Engineer: This site puts oily aromatic side chains beside acidic and polar ones, so a binder has to cover the former without stranding the latter away from water or hydrogen-bond partners. The target is an Activator of Hsp90 ATPase homologue 1/2-like C-terminal domain-containing protein, and the binder is a nanobody, numbered sequentially.

Target: MAKIKVEPGKLEILVEREFEAPRELVFKALTHPELYAQWVGPRGFSTTIETFEPRNGGFWRFIQKDQEDNEFVFHGVYHEVSPERIISTFEFEGLPEPGHVLLDTLKLKELPGNRTKLTDQSVFQSVEDRDGMMQSGMEQGIDESYERLDELLEKLKK

Starting nanobody: QVQLQESGGGLVQPGSSLRLSCAASGFTFSDYSMHWVRQAPGKGPEWVSIIRKDGTTTNYATSVKGRFSISRDNPSKTLYLQMNSLRPEDSAVYYCARGGWFAIIGLFFNNDSDYRGQGTQVTVSS

Structure prediction before any mutation:
């Protein structure tokens, strides 16, 4: 289960999750498009990777479809990609006004027993945007995505 | 618990007017931007309008600009949509939504009604 911290009046959402896999494997699942597409997003959604350049200065863009074939498109830019830290932007393209971007800082820490601690800080341009993301069903979507990642990591360890 | 309850829909003829209301509770209404979103049968959700918390900064989808007017009354915690010159393509269930632009994502991604009410049906037919 992910731990999610949202303090009133702050611009950030903090997420922590532990995984039963070594950091190299978690990092691979975050940076290889054929793996990323298998776990990202809520259950019942499919993900198509259009662009995926997980390197300093690279671009990413993916399309998610729900069970009714509604399309949801996201893109961003990687500022830093390393085994211990990924810094990137995130924008949902379906909004009628562009430029609602968040800055995402994801860190991976090795834990004893070939385990990994993931921490993810999302910083929003306004408290209203941050609170709106929380209202979007983000908590359930995060938990479902990370459960799919658990399942993928178990397959990869075999 | 955030609650939003839409009302004021109905069956009307083309060219008619309707005024929708959204009653809000469970949060400090005056601290949030509010949106109207609509969904026609068999189609995805469509954003209609936003009003910022100051009550004066508004914007509209191109399809309704000049015909629809969003307003709010912060003391009564109520959001309004005045719809004039209604057309058959305006037929949809109308929902209000609280928050910034990212709140609209929840209307698209989440079938759970925690982020919106049940909506109010507007049907425009001759």
């Amino acid at each position: 289960m992910a731990k999610i911290k949202v303090e009133p009046g702050k611009l950030e959402i903090l997420v922590e999750r532990e995984f039963e896999a070594p950091r190299e494997l978690v990092f691979k699942a975050l940076t290889h498009p054929e793996l990323y597409a298998q776990w990202v997003g809520p259950r019942g959604f499919s993900t198509t990777i259009e662009t995926f350049e997980p390197r300093n200065g690279g671009f990413w863009r993916f399309i998610q479809k729900d069970q009714e074939d509604n399309e949801f498109v996201f893109h961003g830019v990687y500022h830093e990609v390393s085994p211990e830290r990924i810094i990137s932007t995130f924008e949902f393209e379906g909004l009628p006004e562009p430029g609602h971007v968040l800055l995402d800082t994801l860190k991976l820490k090795e834990l004893p027993g070939n385990r990994t601690k993931l921490t993810d800080q999302s910083v929003f341009q306004s408290v209203e945007d941050r609170d709106g993301m929380m209202q979007s069903g983000m908590e359930q979507g995060i938990d479902e995505s990370y459960e799919r990642l658990d399942e993928l990591l178990e397959k990869l360890k075999k | 618990q955030v609650q939003l309850q839409e009302s004021g829909g109905g069956l009307v003829q083309p060219g008619s007017s309707l005024r929708l209301s959204c009653a809000a509770s469970g949060f400090t209404f005056s601290d949030y931007s509010m949106h109207w979103v609509r969904q026609a049968p068999g189609k995805g959700p469509e954003w209609v309008s936003i009003i910022r918390k100051d009550g004066t900064t508004t914007n509209y989808a191109t399809s309704v600009k000049g015909r629809f007017s969003i307003s709010r009354d912060n003391p009564s915690k109520t959001l309004y949509l005045q719809m004039n010159s209604l057309r058959p393509e305006d037929s949809a269930v109308y929902y209000c939504a609280r928050g910034g632009w990212f709140a609209i994502i929840g209307l698209f991604f989440n079938n759970d009604s925690d982020y919106r009410g049940q909506g109010t049906q507007v049907t425009v037919s001759s």

Analyst: All structures and binding effects here are computed predictions, not experimental findings. The binder's CDR3 loop dominates the starting interface, with Trp101, Phe102, Ile104, Ile105, Phe108 and Phe109 supplying hydrophobic contacts. Its Ser33 and Arg98 hydrogen-bond to target Glu128 and Gln135, respectively. Each mutant is made from the running best, initially this design.

Engineer: Is G100I+F102Y favourable or unfavourable for binding?

Analyst: Unfavourable, by prediction. Binder Gly100 makes a backbone hydrogen bond with target Glu128, while binder Phe102 nestles against target His100, Phe124, Asp129 and Met133. Added bulk or a buried hydroxyl could disturb this fit, but the mutant cannot be placed reliably.

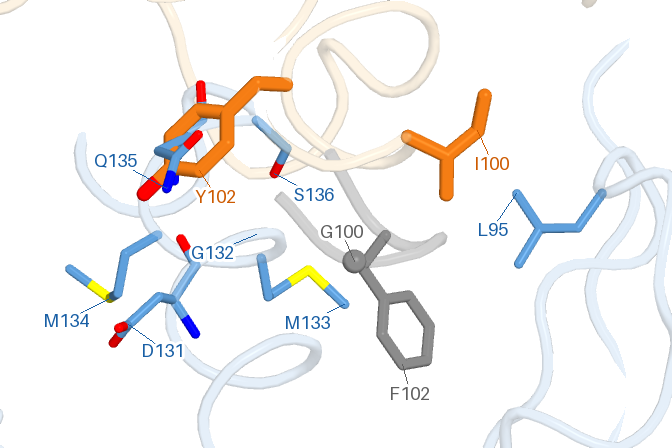
G100I+F102Y overlaid on the earlier pose, with old side chains gray, new ones orange and target residues, including Gly132 and Met133, blue. Throughout, dashed lines are the polar contacts of just the one model drawn; only those that persist from model to model count as bonds in the text.

Engineer: Is I105E+Y115H harmful or helpful?

Analyst: Harmful, the prediction suggests. In CDR3, Ile105 rests on target Phe92, and binder Tyr115 on target Gln135. The new contacts are uncertain, though a carboxylate is generally a poor partner for an aromatic face.

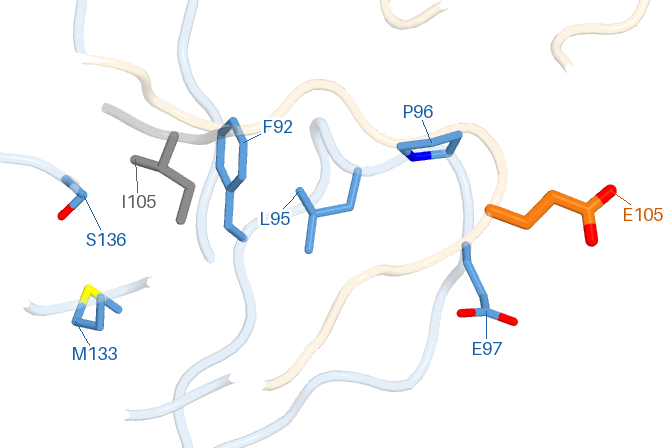
I105E overlaid on the earlier pose, near target Phe92, Leu95 and Glu97.

Engineer: Would you expect Y32F+I105R to help the binder engage?

Analyst: No, it is expected to hinder engagement. Tyr32 in CDR1 only grazes the target, so putting a charge beside target Phe92 seems the likelier cause, though there is no dependable structure to support that.

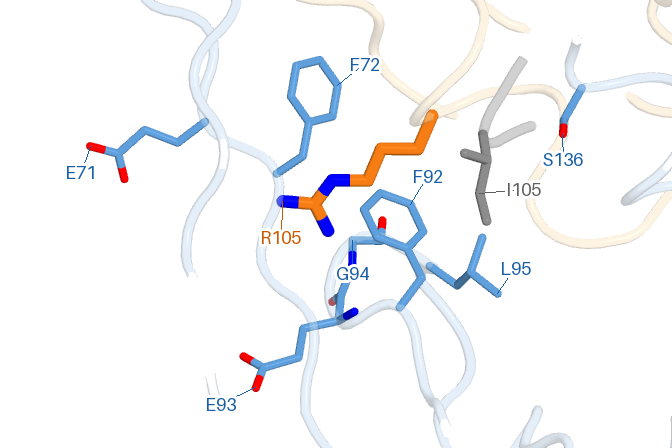
I105R overlaid on the earlier pose, near target Phe72 and Phe92.

Engineer: Would D31N+G106Y be a step backward?

Analyst: Yes, predicted binding worsens. Asp31 in CDR1 and Gly106 in CDR3 merely brush target Glu128 and Ser136, respectively. Those contacts explain little, and the mutant's placement is unclear. Tyrosine might crowd the loop.

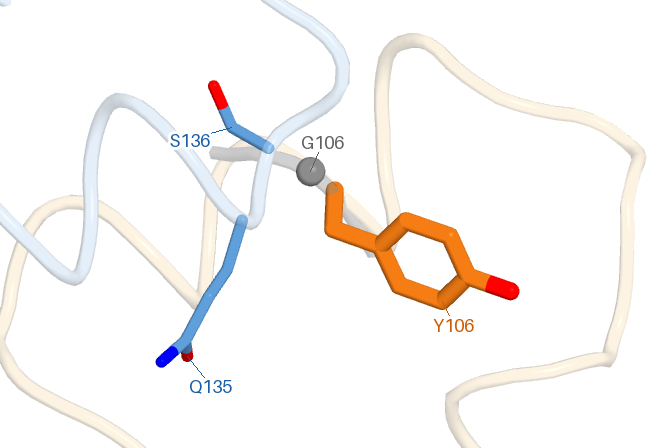
G106Y beside target Gln135 and Ser136.

Engineer: Characterise the binding outcome of G100R+F109H.

Analyst: Impaired binding is predicted, with the new geometry unresolved. Binder Phe109 lies against target Phe45, Phe72 and Phe74, a cluster that may suit polar histidine less well. Arginine may also be too large where the glycine meets target Glu128.

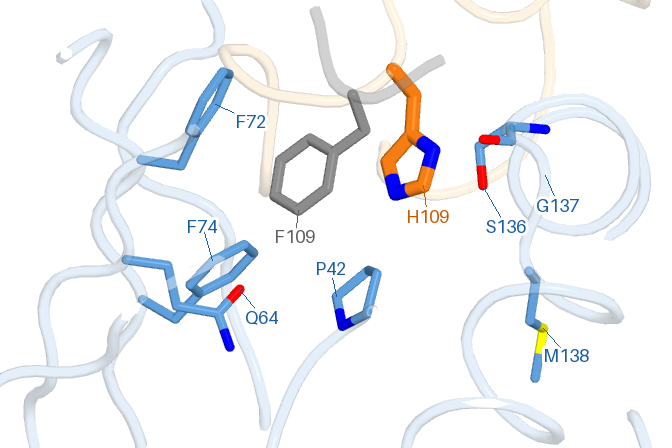
F109H overlaid on the earlier pose, near target Phe72 and Phe74.

Engineer: Is I105V+N110T favourable or unfavourable?

Analyst: Unfavourable, as modelled. Valine is shorter than isoleucine and may reach target Phe92 less well, while Asn110 in CDR3 only skims target Ser136 and Gly137. Without a trustworthy mutant structure, either replacement could be responsible.

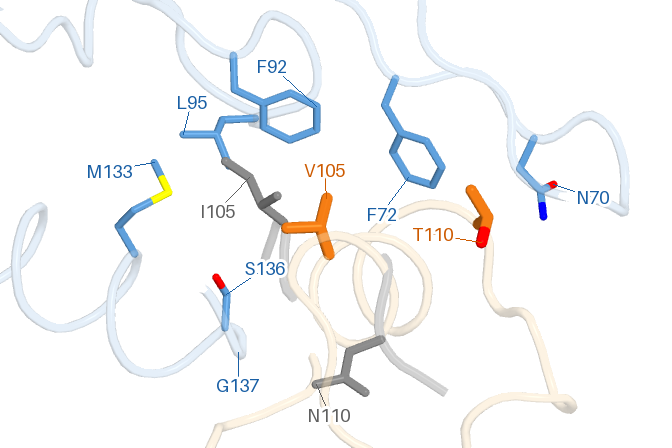
I105V+N110T with target Phe92, Ser136 and Gly137.

Engineer: Does S33T+F102H harm or help?

Analyst: Apparently it harms predicted binding. Ser33 in CDR1 holds target Glu128 through backbone and side chain, which threonine's methyl might disturb. Histidine would offer target Phe124 and Met133 a less oily ring. Where either settles is unknown.

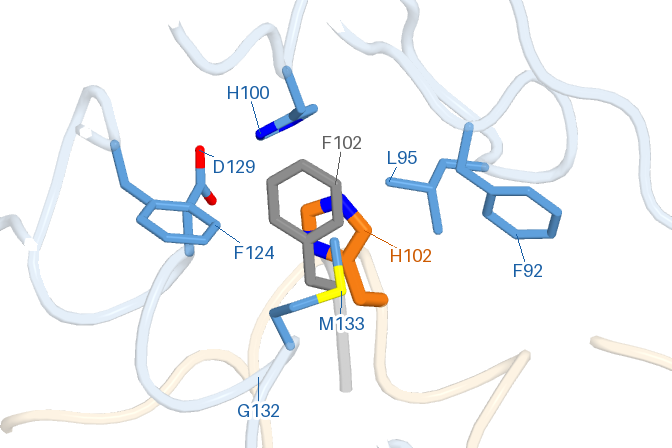
F102H among target His100, Phe124 and Met133.

Engineer: Should G100D+Y115L help engagement?

Analyst: No, the prediction is that it hinders. The arrangement is uncertain, but aspartate would bring negative charge near target Glu128 and Asp129, and leucine removes the ring lying against target Gln135.

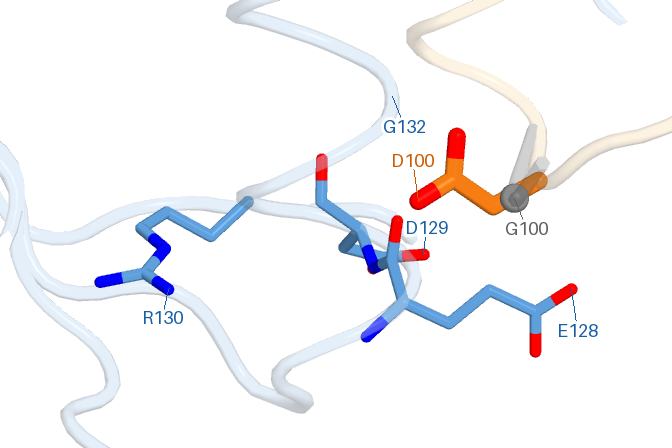
G100D near target Glu128 and Asp129.

Engineer: Would G106S+F109M set the binder back?

Analyst: No, in the prediction it is more like standing still, so the running best stays. Methionine may substitute for the ring at the target's phenylalanine cluster, and small serine may fit near target Ser136, though neither can be located with confidence.

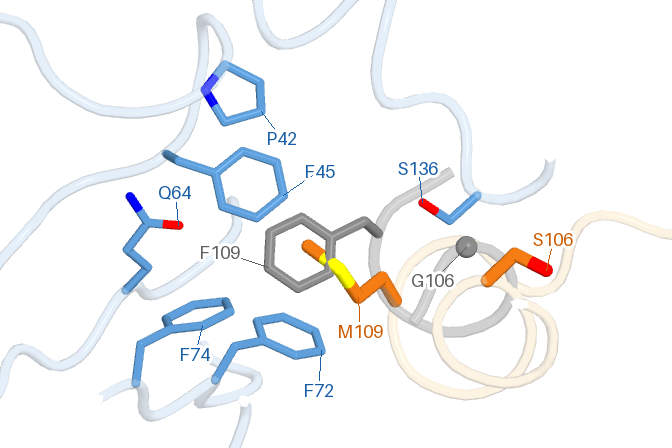
G106S+F109M with target Phe45, Phe72, Phe74 and Ser136.

Engineer: How would you characterise G99K+F102H?

Analyst: Impaired binding, as computed, and no clear binding mode. Gly99 in CDR3 has only glancing contact with target Glu128, and any attraction from lysine fails to rescue the pair. Both mutants containing F102H fare worse, hinting that a small polar ring is unwelcome there.

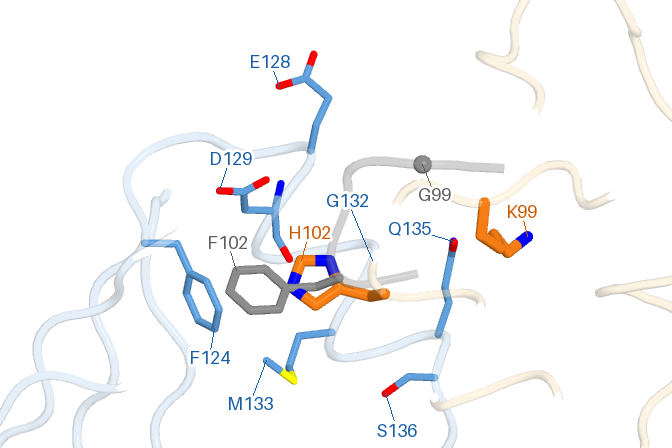
G99K+F102H with target Phe124, Glu128 and Met133.

Engineer: State whether I105L+F109M is favourable or unfavourable.

Analyst: Favourable, by prediction, and it becomes the running best. Binder Leu105 keeps target Phe92 and adds Phe74, while binder Met109 retains target Phe45 and Phe72 but gives up Phe74. Since F109M looks neutral alongside G106S, leucine's different branching may supply the gain, although no mutant isolates it.

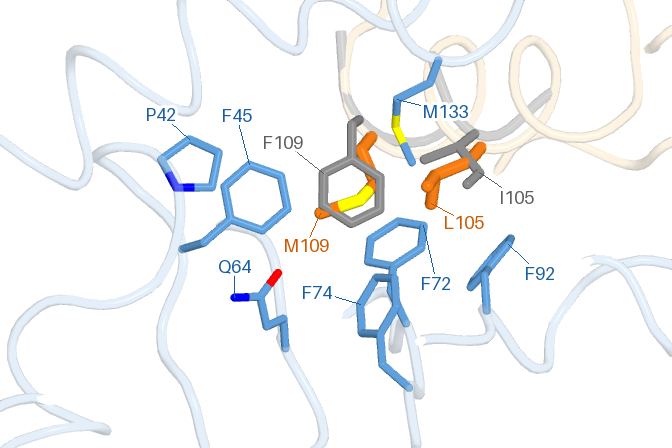
I105L+F109M against target Phe45, Phe72, Phe74 and Phe92.

Engineer: Is W101K+G106Q harmful or helpful?

Analyst: Very harmful, according to the prediction. Binder Trp101 covers target Leu95, Pro96, Glu97 and His100, hydrogen-bonding to the last two. Lysine probably cannot replace that broad ring, and glutamine may crowd the approach to target Ser136. The mutant's own contacts remain undetermined.

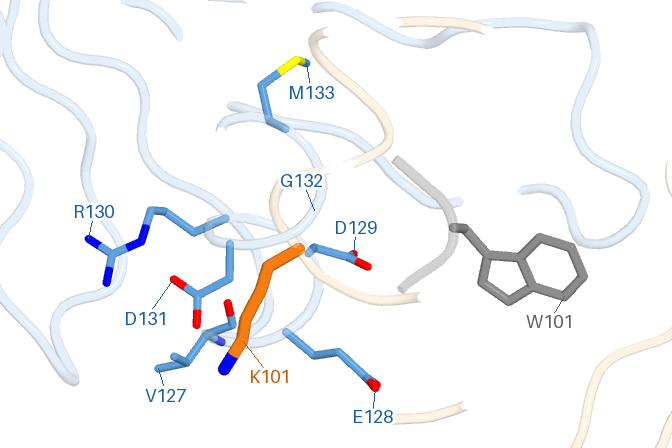
W101K overlaid on the earlier pose, near target Glu128, Asp129 and Gly132.

Engineer: Would you expect F102W+I104L to help engagement?

Analyst: Yes, it is predicted to help greatly, making this the running best. Binder Trp102 keeps the phenylalanine's contacts and extends to target Phe90, Glu91, Phe92 and Leu102, suggesting that the larger ring fills spare room. Binder Leu104 touches target Pro96 as well as Leu95. The gain comes despite binder Arg52 losing a salt bridge to target Glu97, and binder Trp101 losing its Glu97 hydrogen bond and Leu95 contact.

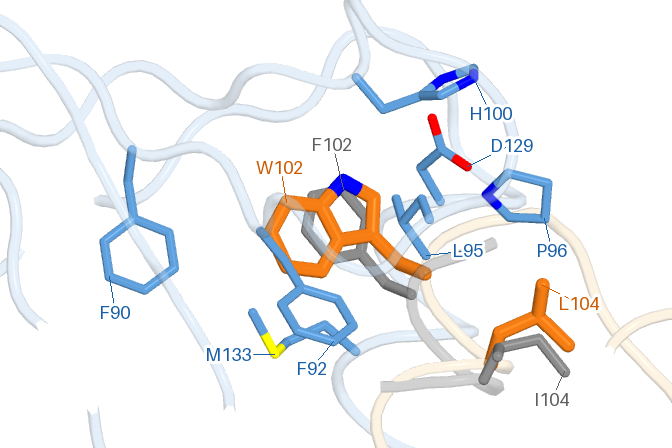
F102W+I104L among target Phe90, Phe92, Leu95 and Pro96.

Engineer: Would R52K+D112N be a step backward?

Analyst: No, a predicted step forward, and the new running best. In CDR2, Lys52 gives up arginine's salt bridge to target Glu128. In CDR3, Asn112 hydrogen-bonds to the backbone of target Gln135, where aspartate has no lasting contact, perhaps because an amide can donate a hydrogen bond. Binder Trp101 regains its bond to target Glu97, and the Trp102 backbone bonds to target Ser136. Some hydrophobic contacts are lost and another forms, so the cause is hard to assign.

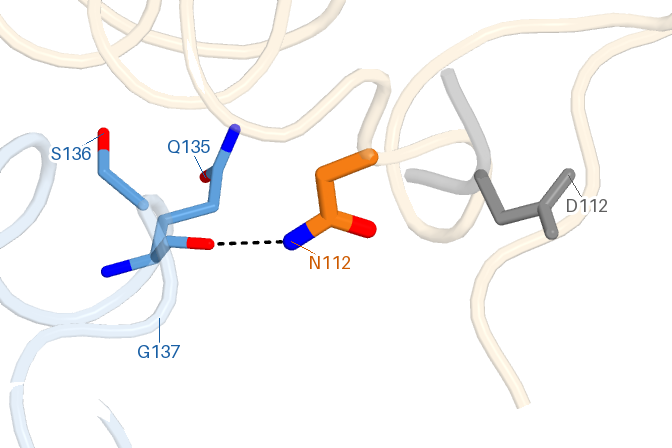
D112N beside target Gln135, Ser136 and Gly137.

Engineer: Characterise the outcome of W102F+M109F.

Analyst: Impaired binding is expected. Binder Phe102 loses tryptophan's reach to target Phe90, Glu91, Phe92 and Leu95, and backbone bonds to target Ser136 disappear. Binder Phe109 keeps methionine's partners and adds target Pro42, which points to the smaller ring at 102 as the likelier cause.

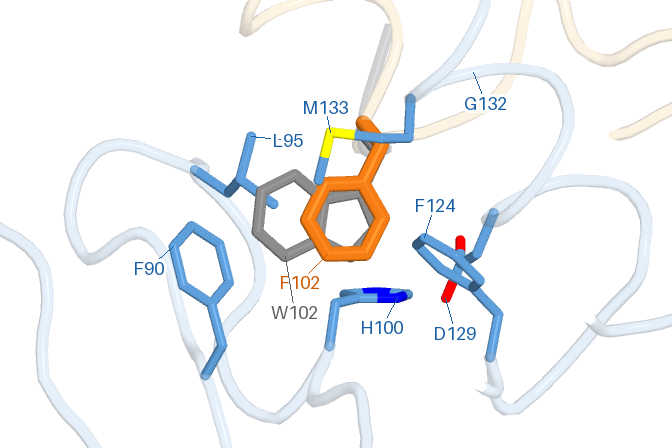
W102F among target Phe90, Leu95, His100 and Phe124.

Engineer: Is L105I+M109S favourable or unfavourable?

Analyst: Strongly unfavourable, as modelled. Binder Ile105 keeps target Phe92 but loses Phe74 and Ser136. Binder Ser109 reaches only target Phe72, abandoning Phe45, Gln64 and Phe74. Backbone bonds to target Ser136 also vanish. Together, the replacements appear to leave the aromatic cluster poorly covered.

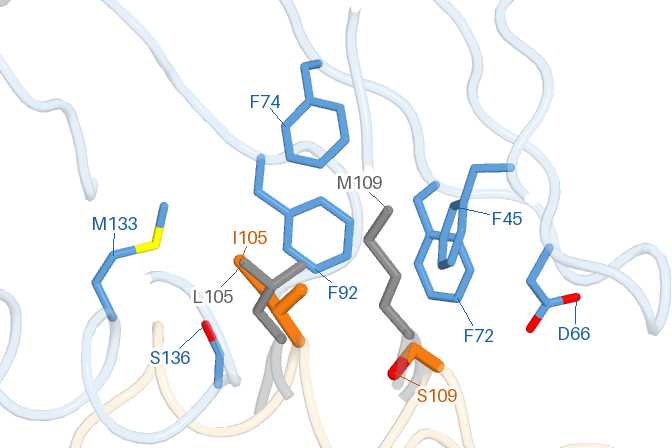
L105I+M109S with target Phe45, Phe72, Phe74 and Phe92.

Engineer: Is M109L+Y115K harmful or helpful?

Analyst: Markedly harmful to predicted binding. Binder Leu109 holds target Phe45 and Phe72 but misses Gln64 and Phe74, perhaps lacking methionine's reach. Binder Lys115 loses tyrosine's contact with target Gln135, and the backbone bond from binder Arg98 to that residue goes too. New backbone bonds to target Asp129 do not appear to compensate.

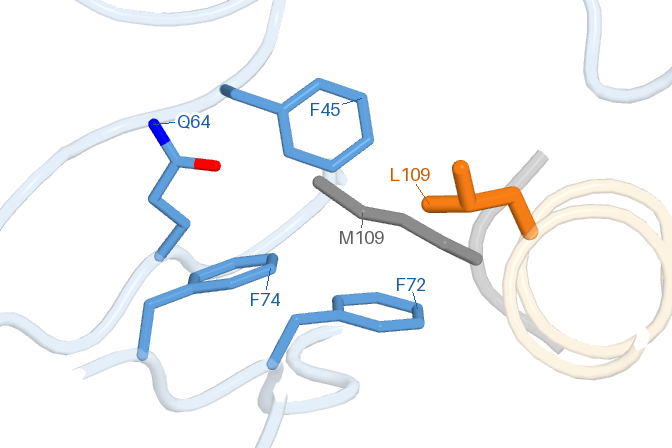
M109L against target Phe45, Gln64, Phe72 and Phe74.

Engineer: Which design comes out best overall?

Analyst: The one carrying R52K+F102W+I104L+I105L+F109M+D112N. It is predicted to bind far better than the start, with a confidently modelled interface.

Its sequence: QVQLQESGGGLVQPGSSLRLSCAASGFTFSDYSMHWVRQAPGKGPEWVSIIKKDGTTTNYATSVKGRFSISRDNPSKTLYLQMNSLRPEDSAVYYCARGGWWALLGLFMNNNSDYRGQGTQVTVSS

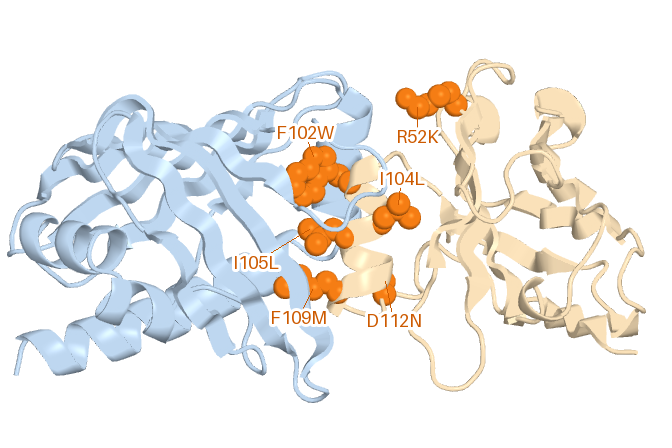
The whole final complex, with the target pale blue, the binder pale orange and side chains that differ from the start as orange spheres.

Engineer: So what does this target want from a binder?

Analyst: The predictions favour a hydrophobic CDR3 of a particular shape. Binder Trp101 lies over target Pro96 and His100, and binder Trp102 reaches target Phe90 and Phe92, with leucine nearby at 104. Leucine at 105 and long, flexible methionine at 109 cover the target's phenylalanine cluster.

Around that core, they favour polar anchors: binder Ser33 at target Glu128, binder Arg98, Asn112 and Tyr115 at target Gln135, and binder Gly106 and Asn110 at target Ser136.

On the binder, they discourage charge or beta-branching at 105, small polar side chains at 109, smaller rings at 102, losing the rings at 101 or 115, and bulk in place of glycines 99, 100 and 106. Every replacement comes paired with another, so each single-position preference remains an inference.